Biochemist: What surface does this nanobody cover on its target, an HTH iclR-type domain-containing protein from Bacillota?

The target sequence is: MKLTPAKLRYLLTIAALEKTGDGIRCIDIAVQLGVSRASACRMLSAFAGEGILSQEPDRTVRLTEAGRRMAQGYEDRFGQLYPFFHETLELSPYDARECAMALCASLSQGSMTALCESLDMKAGLPGC

The starting nanobody is: EVQLVESGGGLVQAGGSLRLSCVASGISLELGEMAWYRQPPGNERDWVATISPDKTLYADSVKGRFTVSRDNAKNTLYLQMNSLEPEDTATYYCWDVRLYIWGQGTLVTVSS

Structure prediction before any mutation:
Amino acid sequence: MKLTPAKLRYLLTIAALEKTGDGIRCIDIAVQLGVSRASACRMLSAFAGEGILSQEPDRTVRLTEAGRRMAQGYEDRFGQLYPFFHETLELSPYDARECAMALCASLSQGSMTALCESLDMKAGLPGC
Amino acid sequence: EVQLVESGGGLVQAGGSLRLSCVASGISLELGEMAWYRQPPGNERDWVATISPDKTLYADSVKGRFTVSRDNAKNTLYLQMNSLEPEDTATYYCWDVRLYIWGQGTLVTVSS
Repeated sequence: MKLTPAKLRYLLTIAALEKTGDGIRCIDIAVQLGVSRASACRMLSAFAGEGILSQEPDRTVRLTEAGRRMAQGYEDRFGQLYPFFHETLELSPYDARECAMALCASLSQGSMTALCESLDMKAGLPGC
Repeated sequence: EVQLVESGGGLVQAGGSLRLSCVASGISLELGEMAWYRQPPGNERDWVATISPDKTLYADSVKGRFTVSRDNAKNTLYLQMNSLEPEDTATYYCWDVRLYIWGQGTLVTVSS
């Protein structure tokens, strides 16, 4: 499944909130993303229908195993792309995030892997 | 719920110092990529400084004068501003790479 930038923002936000250990509700997502509660609830329902989230009896959500693997993959790629935009290209953190998110959402997995490996080599890391 | 609340702004004479605070709730700053931005009157927001777990970065216009830091126990981000100039007059915002909203900010006015 190909994520839109909006869906990717939701996925990574859910993953970040899950790490706090608290239960995650539609309102938590809505506040962090600056969207309406209705929009957040619609997106979370769509993710549940796609097997990315499970809804808990207490109205919280959590990532499924498949959802967590997907989130981790995008988190890893974002972590490689964001510093290139912010540090090497000297874009502001806001612009660097938006550029990194757009690439994470738009490129195929194979293209993302090739790009991230190329960026690691150009950053001059030993043993790359 | 996630909130970032800026404080510590005020009126200061050129050459003076201020320390801004940003208290976070609903999100931990410890592993975050955090930044300070400023918006001069009638202008766009400009990046000021970034702090991540392992490094800090500064815009050229503030290097040597401003220091960003964080206190993980208080979940608070700081901006120490020294040798202030009238051009530093702006509303200052803290920001986290995981957030898609801006707070109200805190106004800093530097008089000549």

Structural biologist: A mostly helical surface, with target Arg9 and Gln32 in one part and Phe78, Tyr82, His86, Pro93, Tyr94 and Arg97 in another. Numbering is sequential along each chain, not by an antibody scheme. Every structure and effect on binding here is computed, not measured.

Biochemist: Do G32R and T50W together do anything to binding?

Structural biologist: Yes, they are predicted to weaken it greatly. Binder Gly32 has no steady contact, while Thr50 hydrogen-bonds to target His86. The variant cannot be placed reliably, so what the larger side chains do is unclear.

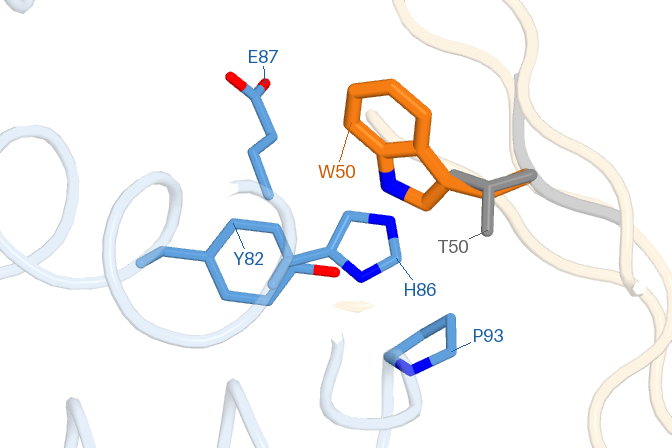
T50W near target Tyr82, His86 and Pro93, with the old side chain gray, the new one orange and target residues blue. Dashes in these pictures mark polar contacts in a single prediction; some don't hold up in repeat predictions, and the text doesn't count them.

Biochemist: With T50W, L57K and R98L, is binding tightened or loosened?

Structural biologist: Much loosened, by the look of the prediction. Binder Thr50 and Leu57 both touch target His86, and the binder's Arg98 backbone bonds to target Gln32. No dependable pose shows what replaces these contacts.

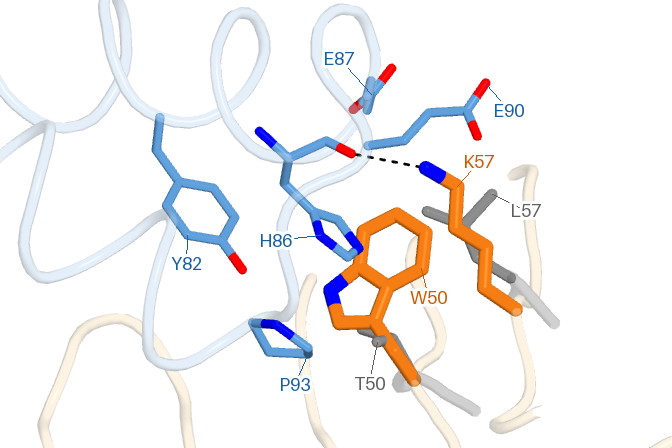
T50W and L57K beside target Tyr82, His86 and Glu87.

Biochemist: Is the L57S, L99Q, Y100W variant expected to bind less well than the start?

Structural biologist: Yes, far weaker binding is expected. Binder Leu57 rests on target His86, Leu99 on Gln32, and Tyr100 on Arg9, Leu33 and Arg97. Making both leucines polar may cost packing, but the new arrangement is uncertain.

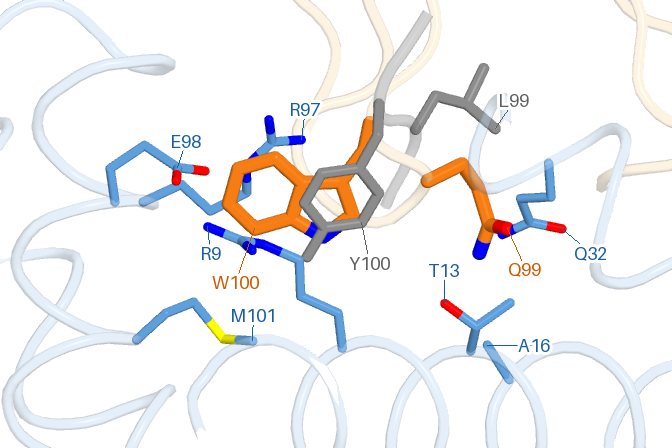
Y100W and L99Q overlaid on the earlier pose, near target Arg9, Gln32 and Arg97.

Biochemist: Do T50W, L57K and Y100S change binding at all?

Structural biologist: Yes, they strengthen predicted binding, giving a new running best. The pose shifts. Binder Trp50 hydrogen-bonds to target Tyr82 and lies against it, His86 and Pro93, a patch of rings that plausibly suits an indole. Binder Lys57 bonds to the target's His86 backbone, while Ser100 touches only target Arg97. Elsewhere, binder Arg98 gains target Phe78, and binder Glu33 loses its bond to Tyr82. Since T50W and L57K fare badly with R98L and Tyr100, their value seems to depend on the CDR3 loop.

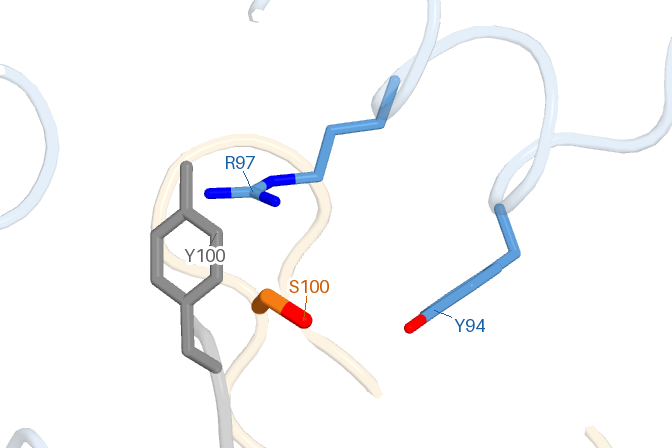
Y100S near target Tyr94 and Arg97, with the earlier binder laid onto the variant's pose.

Biochemist: Do G26L, W50V and S100K tighten or loosen that design's hold?

Structural biologist: They loosen it sharply in the model, leaving no trustworthy pose. Binder Gly26 only grazes the target. Valine cannot make Trp50's hydrogen bond, and binder Lys100 might be repelled by target Arg97.

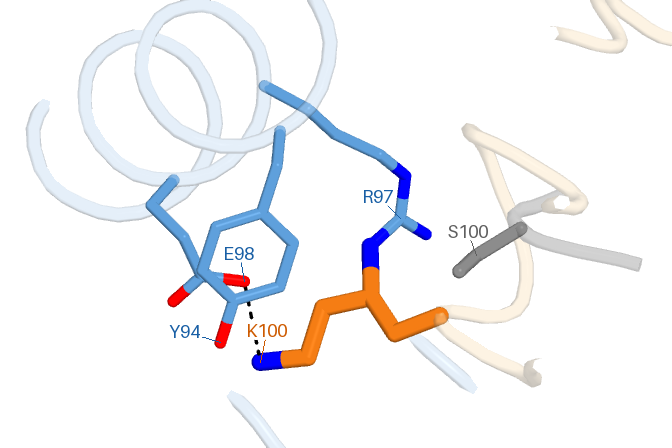
S100K beside target Tyr94, Arg97 and Glu98.

Biochemist: Is L99T with S100G predicted to bind less well than the running best?

Structural biologist: Yes, much weaker binding is anticipated. Binder Leu99 sits against target Leu12 and Ala16, and Ser100 against Arg97. Smaller residues could lose that packing and make the loop floppier, though their placement is unresolved.

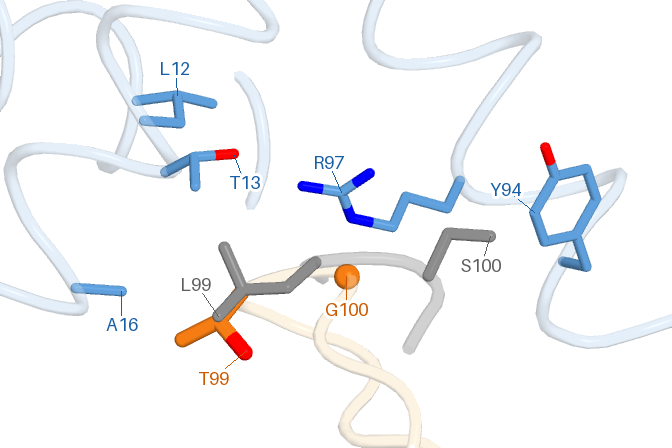
L99T and S100G near target Leu12, Ala16 and Arg97.

Biochemist: Do E33M, W50L and W95F have any effect?

Structural biologist: Yes, predicted binding falls steeply. Binder Met33 gains packing on target Tyr82, but Leu50 merely brushes the patch that tryptophan covers. Binder Phe95 keeps target Tyr94 while losing Pro93 and Arg97. The smaller side chains apparently cannot span these surfaces.

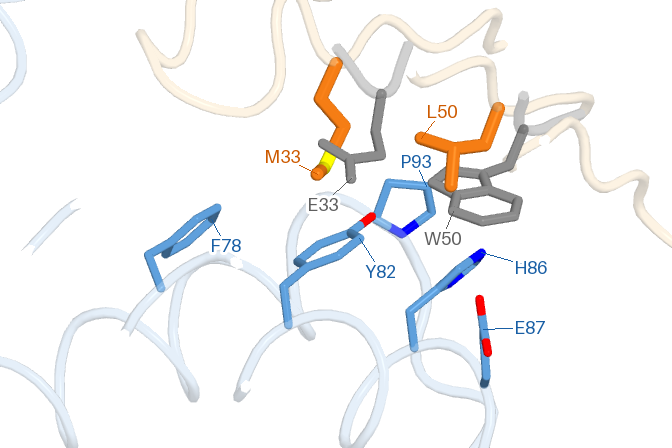
W50L and E33M beside target Tyr82, His86 and Pro93.

Biochemist: With S28T and S100Y, is binding tighter or looser?

Structural biologist: Far looser, as modelled, with no settled pose. Binder Ser28 has no steady contact, so suspicion falls on the restored Tyr100, which may not fit beside target Arg97 in the shifted arrangement.

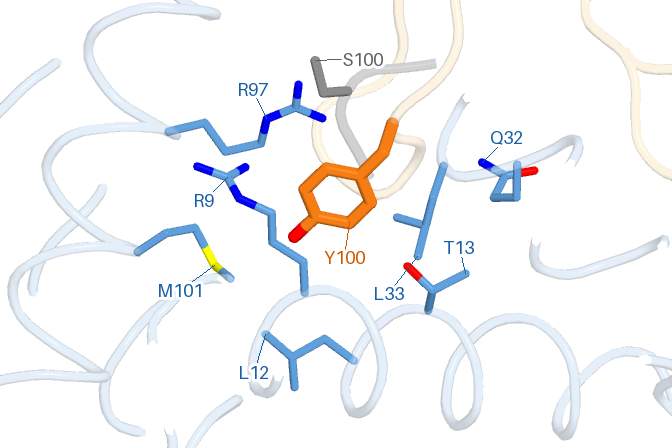
S100Y among target Arg9, Leu33 and Arg97.

Biochemist: Would you anticipate weaker binding from E30G and W50T?

Structural biologist: Yes, far weaker binding is predicted. Binder Glu30 has no regular partner, whereas Trp50 covers three target rings. Threonine is probably too small to substitute, although the variant's geometry is doubtful.

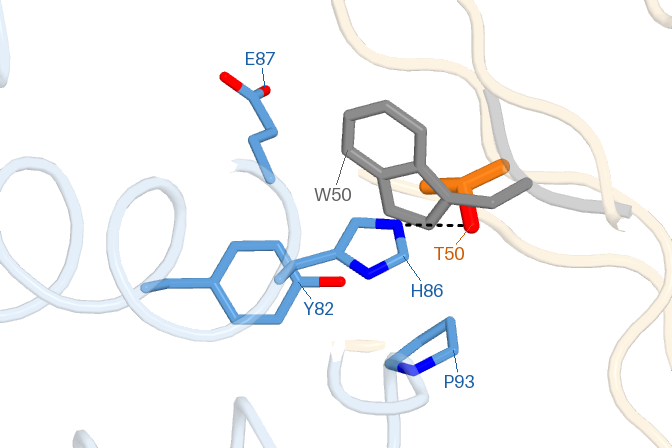
W50T beside target Tyr82, His86 and Pro93.

Biochemist: Does A35F with S100V do anything to binding?

Structural biologist: Yes, it greatly weakens computed binding. Binder Ala35 already touches target Pro93, so phenylalanine may crowd it, and Val100 removes a hydroxyl near target Arg97. Without a reliable pose, neither mutation can be singled out.

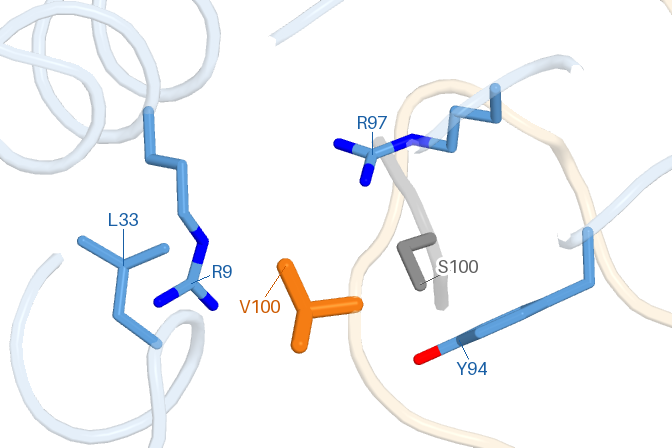
S100V overlaid on the earlier pose, near target Arg9, Tyr94 and Arg97.

Biochemist: With G26I and R98L, is binding tightened or loosened?

Structural biologist: Tightened, according to the prediction, and both join the running best. Binder Ile26 reaches target Thr20, which glycine hardly touches. Binder Leu98 gives up arginine's salt bridge to target Glu75 but packs against Leu12, Glu75 and Phe78, keeping the backbone bond to Arg97. Added nonpolar contact may outweigh the lost charge pair.

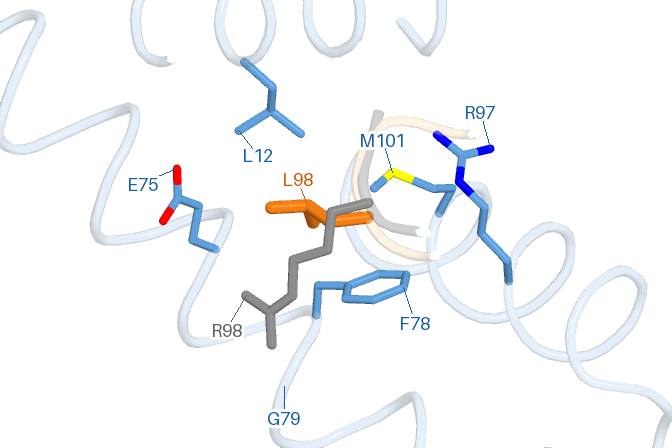
R98L among target Leu12, Glu75, Phe78 and Arg97.

Biochemist: Would the K57Q, V97Y, S100Y variant be expected to bind less well?

Structural biologist: Yes, much less well in the model, which cannot place it securely. Binder Lys57 contacts target His86, and Val97 nestles among target Phe78, Tyr82 and Arg97. Two tyrosines near Arg97 could overfill that space.

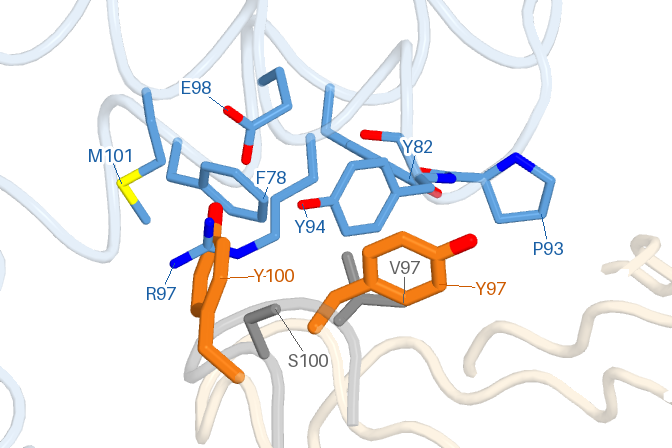
V97Y and S100Y overlaid on the earlier pose, near target Phe78, Tyr82 and Arg97.

Biochemist: Do A35E and K55E affect binding?

Structural biologist: Yes, a large loss is predicted, with no clear pose. Binder Lys55 forms a salt bridge with target Glu87, which glutamate would probably repel. Binder Glu35 could also bury a charge against target Pro93.

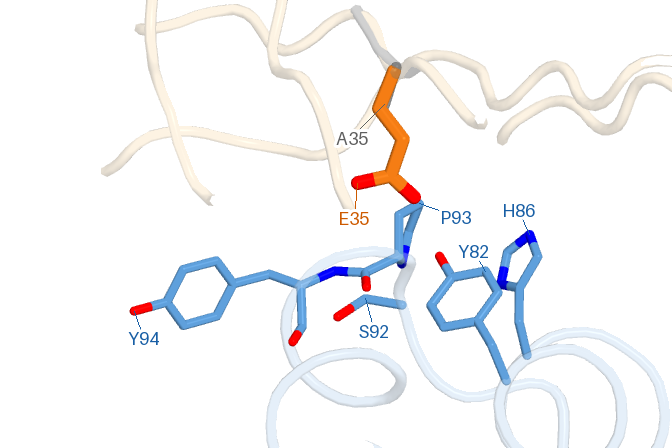
A35E overlaid on the earlier pose, near target Ser92, Pro93 and Tyr94.

Biochemist: Do I26L and V97F tighten or loosen it?

Structural biologist: They loosen predicted binding severely. The change beside target Thr20 is conservative, while binder position 97 again receives a ring where valine fits. Crowding is plausible, but the structure is too uncertain to show it.

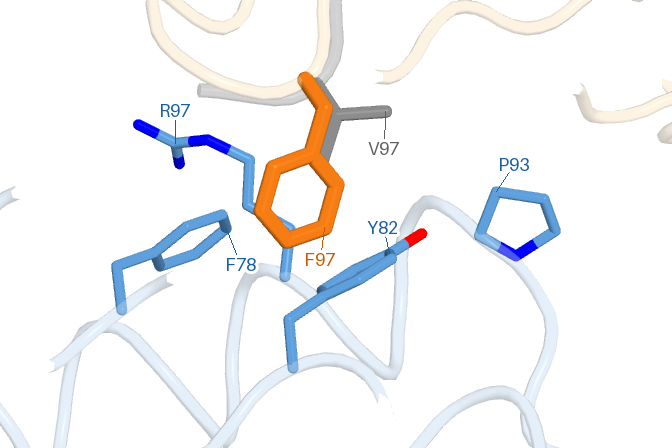
V97F overlaid on the earlier pose, near target Phe78, Tyr82 and Arg97.

Biochemist: Would G32R with L99R be expected to bind less well than the running best?

Structural biologist: No, better binding is anticipated, and both carry forward. Binder Arg32 forms a salt bridge with target Glu75, the acid left unpaired by R98L. Binder Arg99 keeps leucine's contact with target Leu12, adds Thr13 and Ala16, and bonds through its backbone to Arg9; its long chain seems to serve as packing surface. Meanwhile, binder Ile26 leaves target Thr20, and binder Ile27 gains target Ala16.

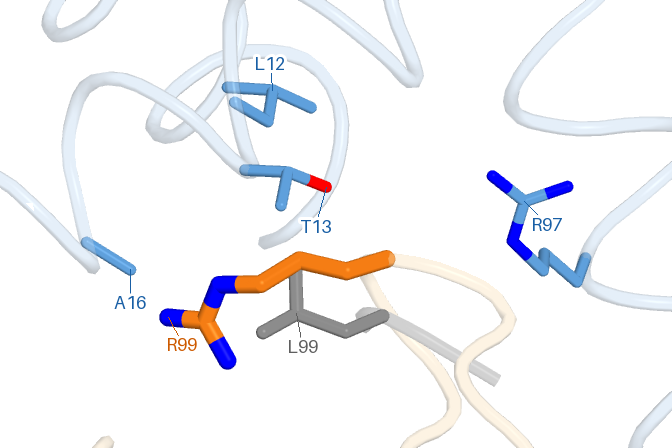
L99R beside target Leu12, Thr13 and Ala16.

Biochemist: Do I27T and S100E make any difference?

Structural biologist: Yes, modelled binding is far weaker, and the pose is undetermined. Binder Ile27 lies on target Ala16 and Leu17, a nonpolar spot less suited to threonine. Binder Ser100 touches target Arg9 and Arg97, so glutamate looks complementary, yet any attraction fails to rescue this pair.

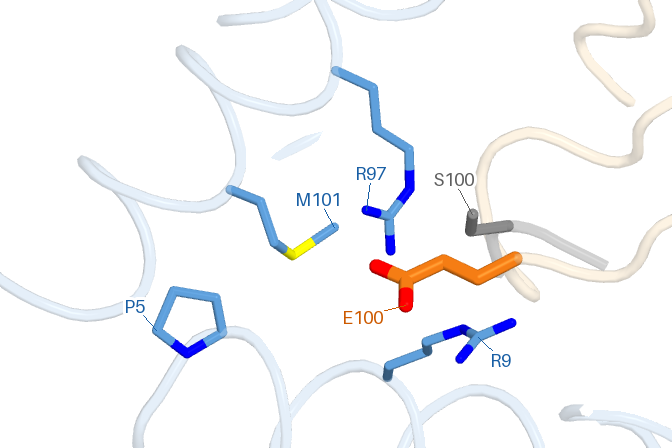
S100E overlaid on the earlier pose, near target Arg9 and Arg97.

Biochemist: With W50A, L98R and S100W, is the hold tighter or looser?

Structural biologist: Much looser, by the prediction. These mutations remove the binder's indole from target Tyr82, replace its leucine on Phe78, and add bulk by Arg97. Any could contribute, and no credible pose separates them.

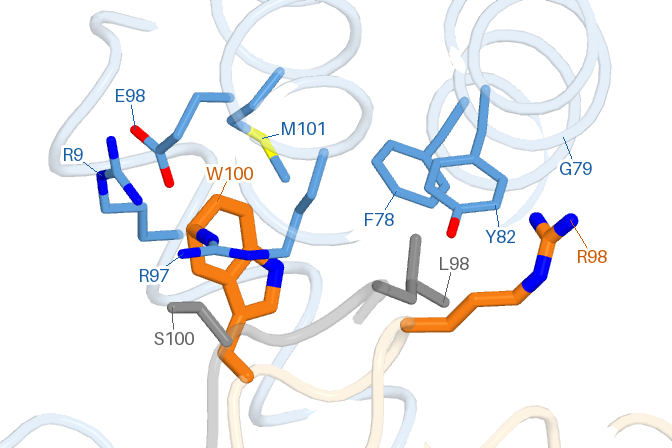
S100W and L98R near target Arg9, Phe78 and Arg97.

Biochemist: Are A35S, W50H and L98D predicted to give weaker binding?

Structural biologist: Yes, far weaker binding is expected. All three put more polar side chains against target Pro93, Tyr82 or Phe78, and binder Asp98 might repel target Glu75. The new contacts themselves remain uncertain.

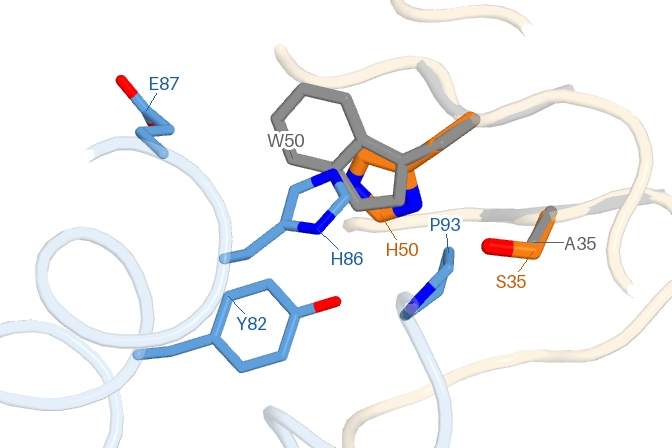
W50H and A35S overlaid on the earlier pose, near target Tyr82, His86 and Pro93.

Biochemist: Which design comes out best overall?

Structural biologist: The one carrying G26I, G32R, T50W, L57K, R98L, L99R and Y100S. It is predicted to bind far better than the start, with a confidently modelled interface.

Its sequence is: EVQLVESGGGLVQAGGSLRLSCVASIISLELREMAWYRQPPGNERDWVAWISPDKTKYADSVKGRFTVSRDNAKNTLYLQMNSLEPEDTATYYCWDVLRSIWGQGTLVTVSS

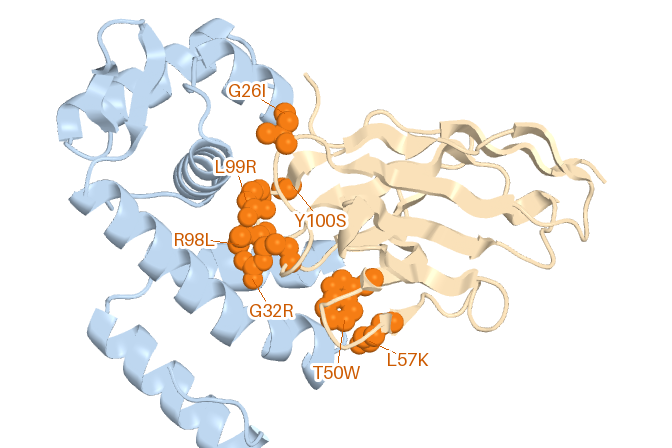
The whole final complex, with the target pale blue, the binder pale orange and side chains that differ from the start as orange spheres.

Biochemist: So what does this target want from a binder?

Structural biologist: The predictions favor tryptophans at binder positions 50 and 95, together covering target Tyr82, His86, Pro93 and Tyr94, with small Ala35 alongside. In CDR3 they favor compact Val97, nonpolar Leu98, long Arg99 and small Ser100, whose backbones bond to target Arg97 or Arg9. Around these, binder Ile27 meets a nonpolar spot, Arg32 and Lys55 pair with target Glu75 and Glu87, and binder Lys57 reaches the target's His86 backbone.

They disfavor shrinking the tryptophans, enlarging binder positions 35, 97 or 100, and putting acids at 55 or 98. Because every variant combines mutations, these preferences are inferences from combinations, and no single residue has a proven share.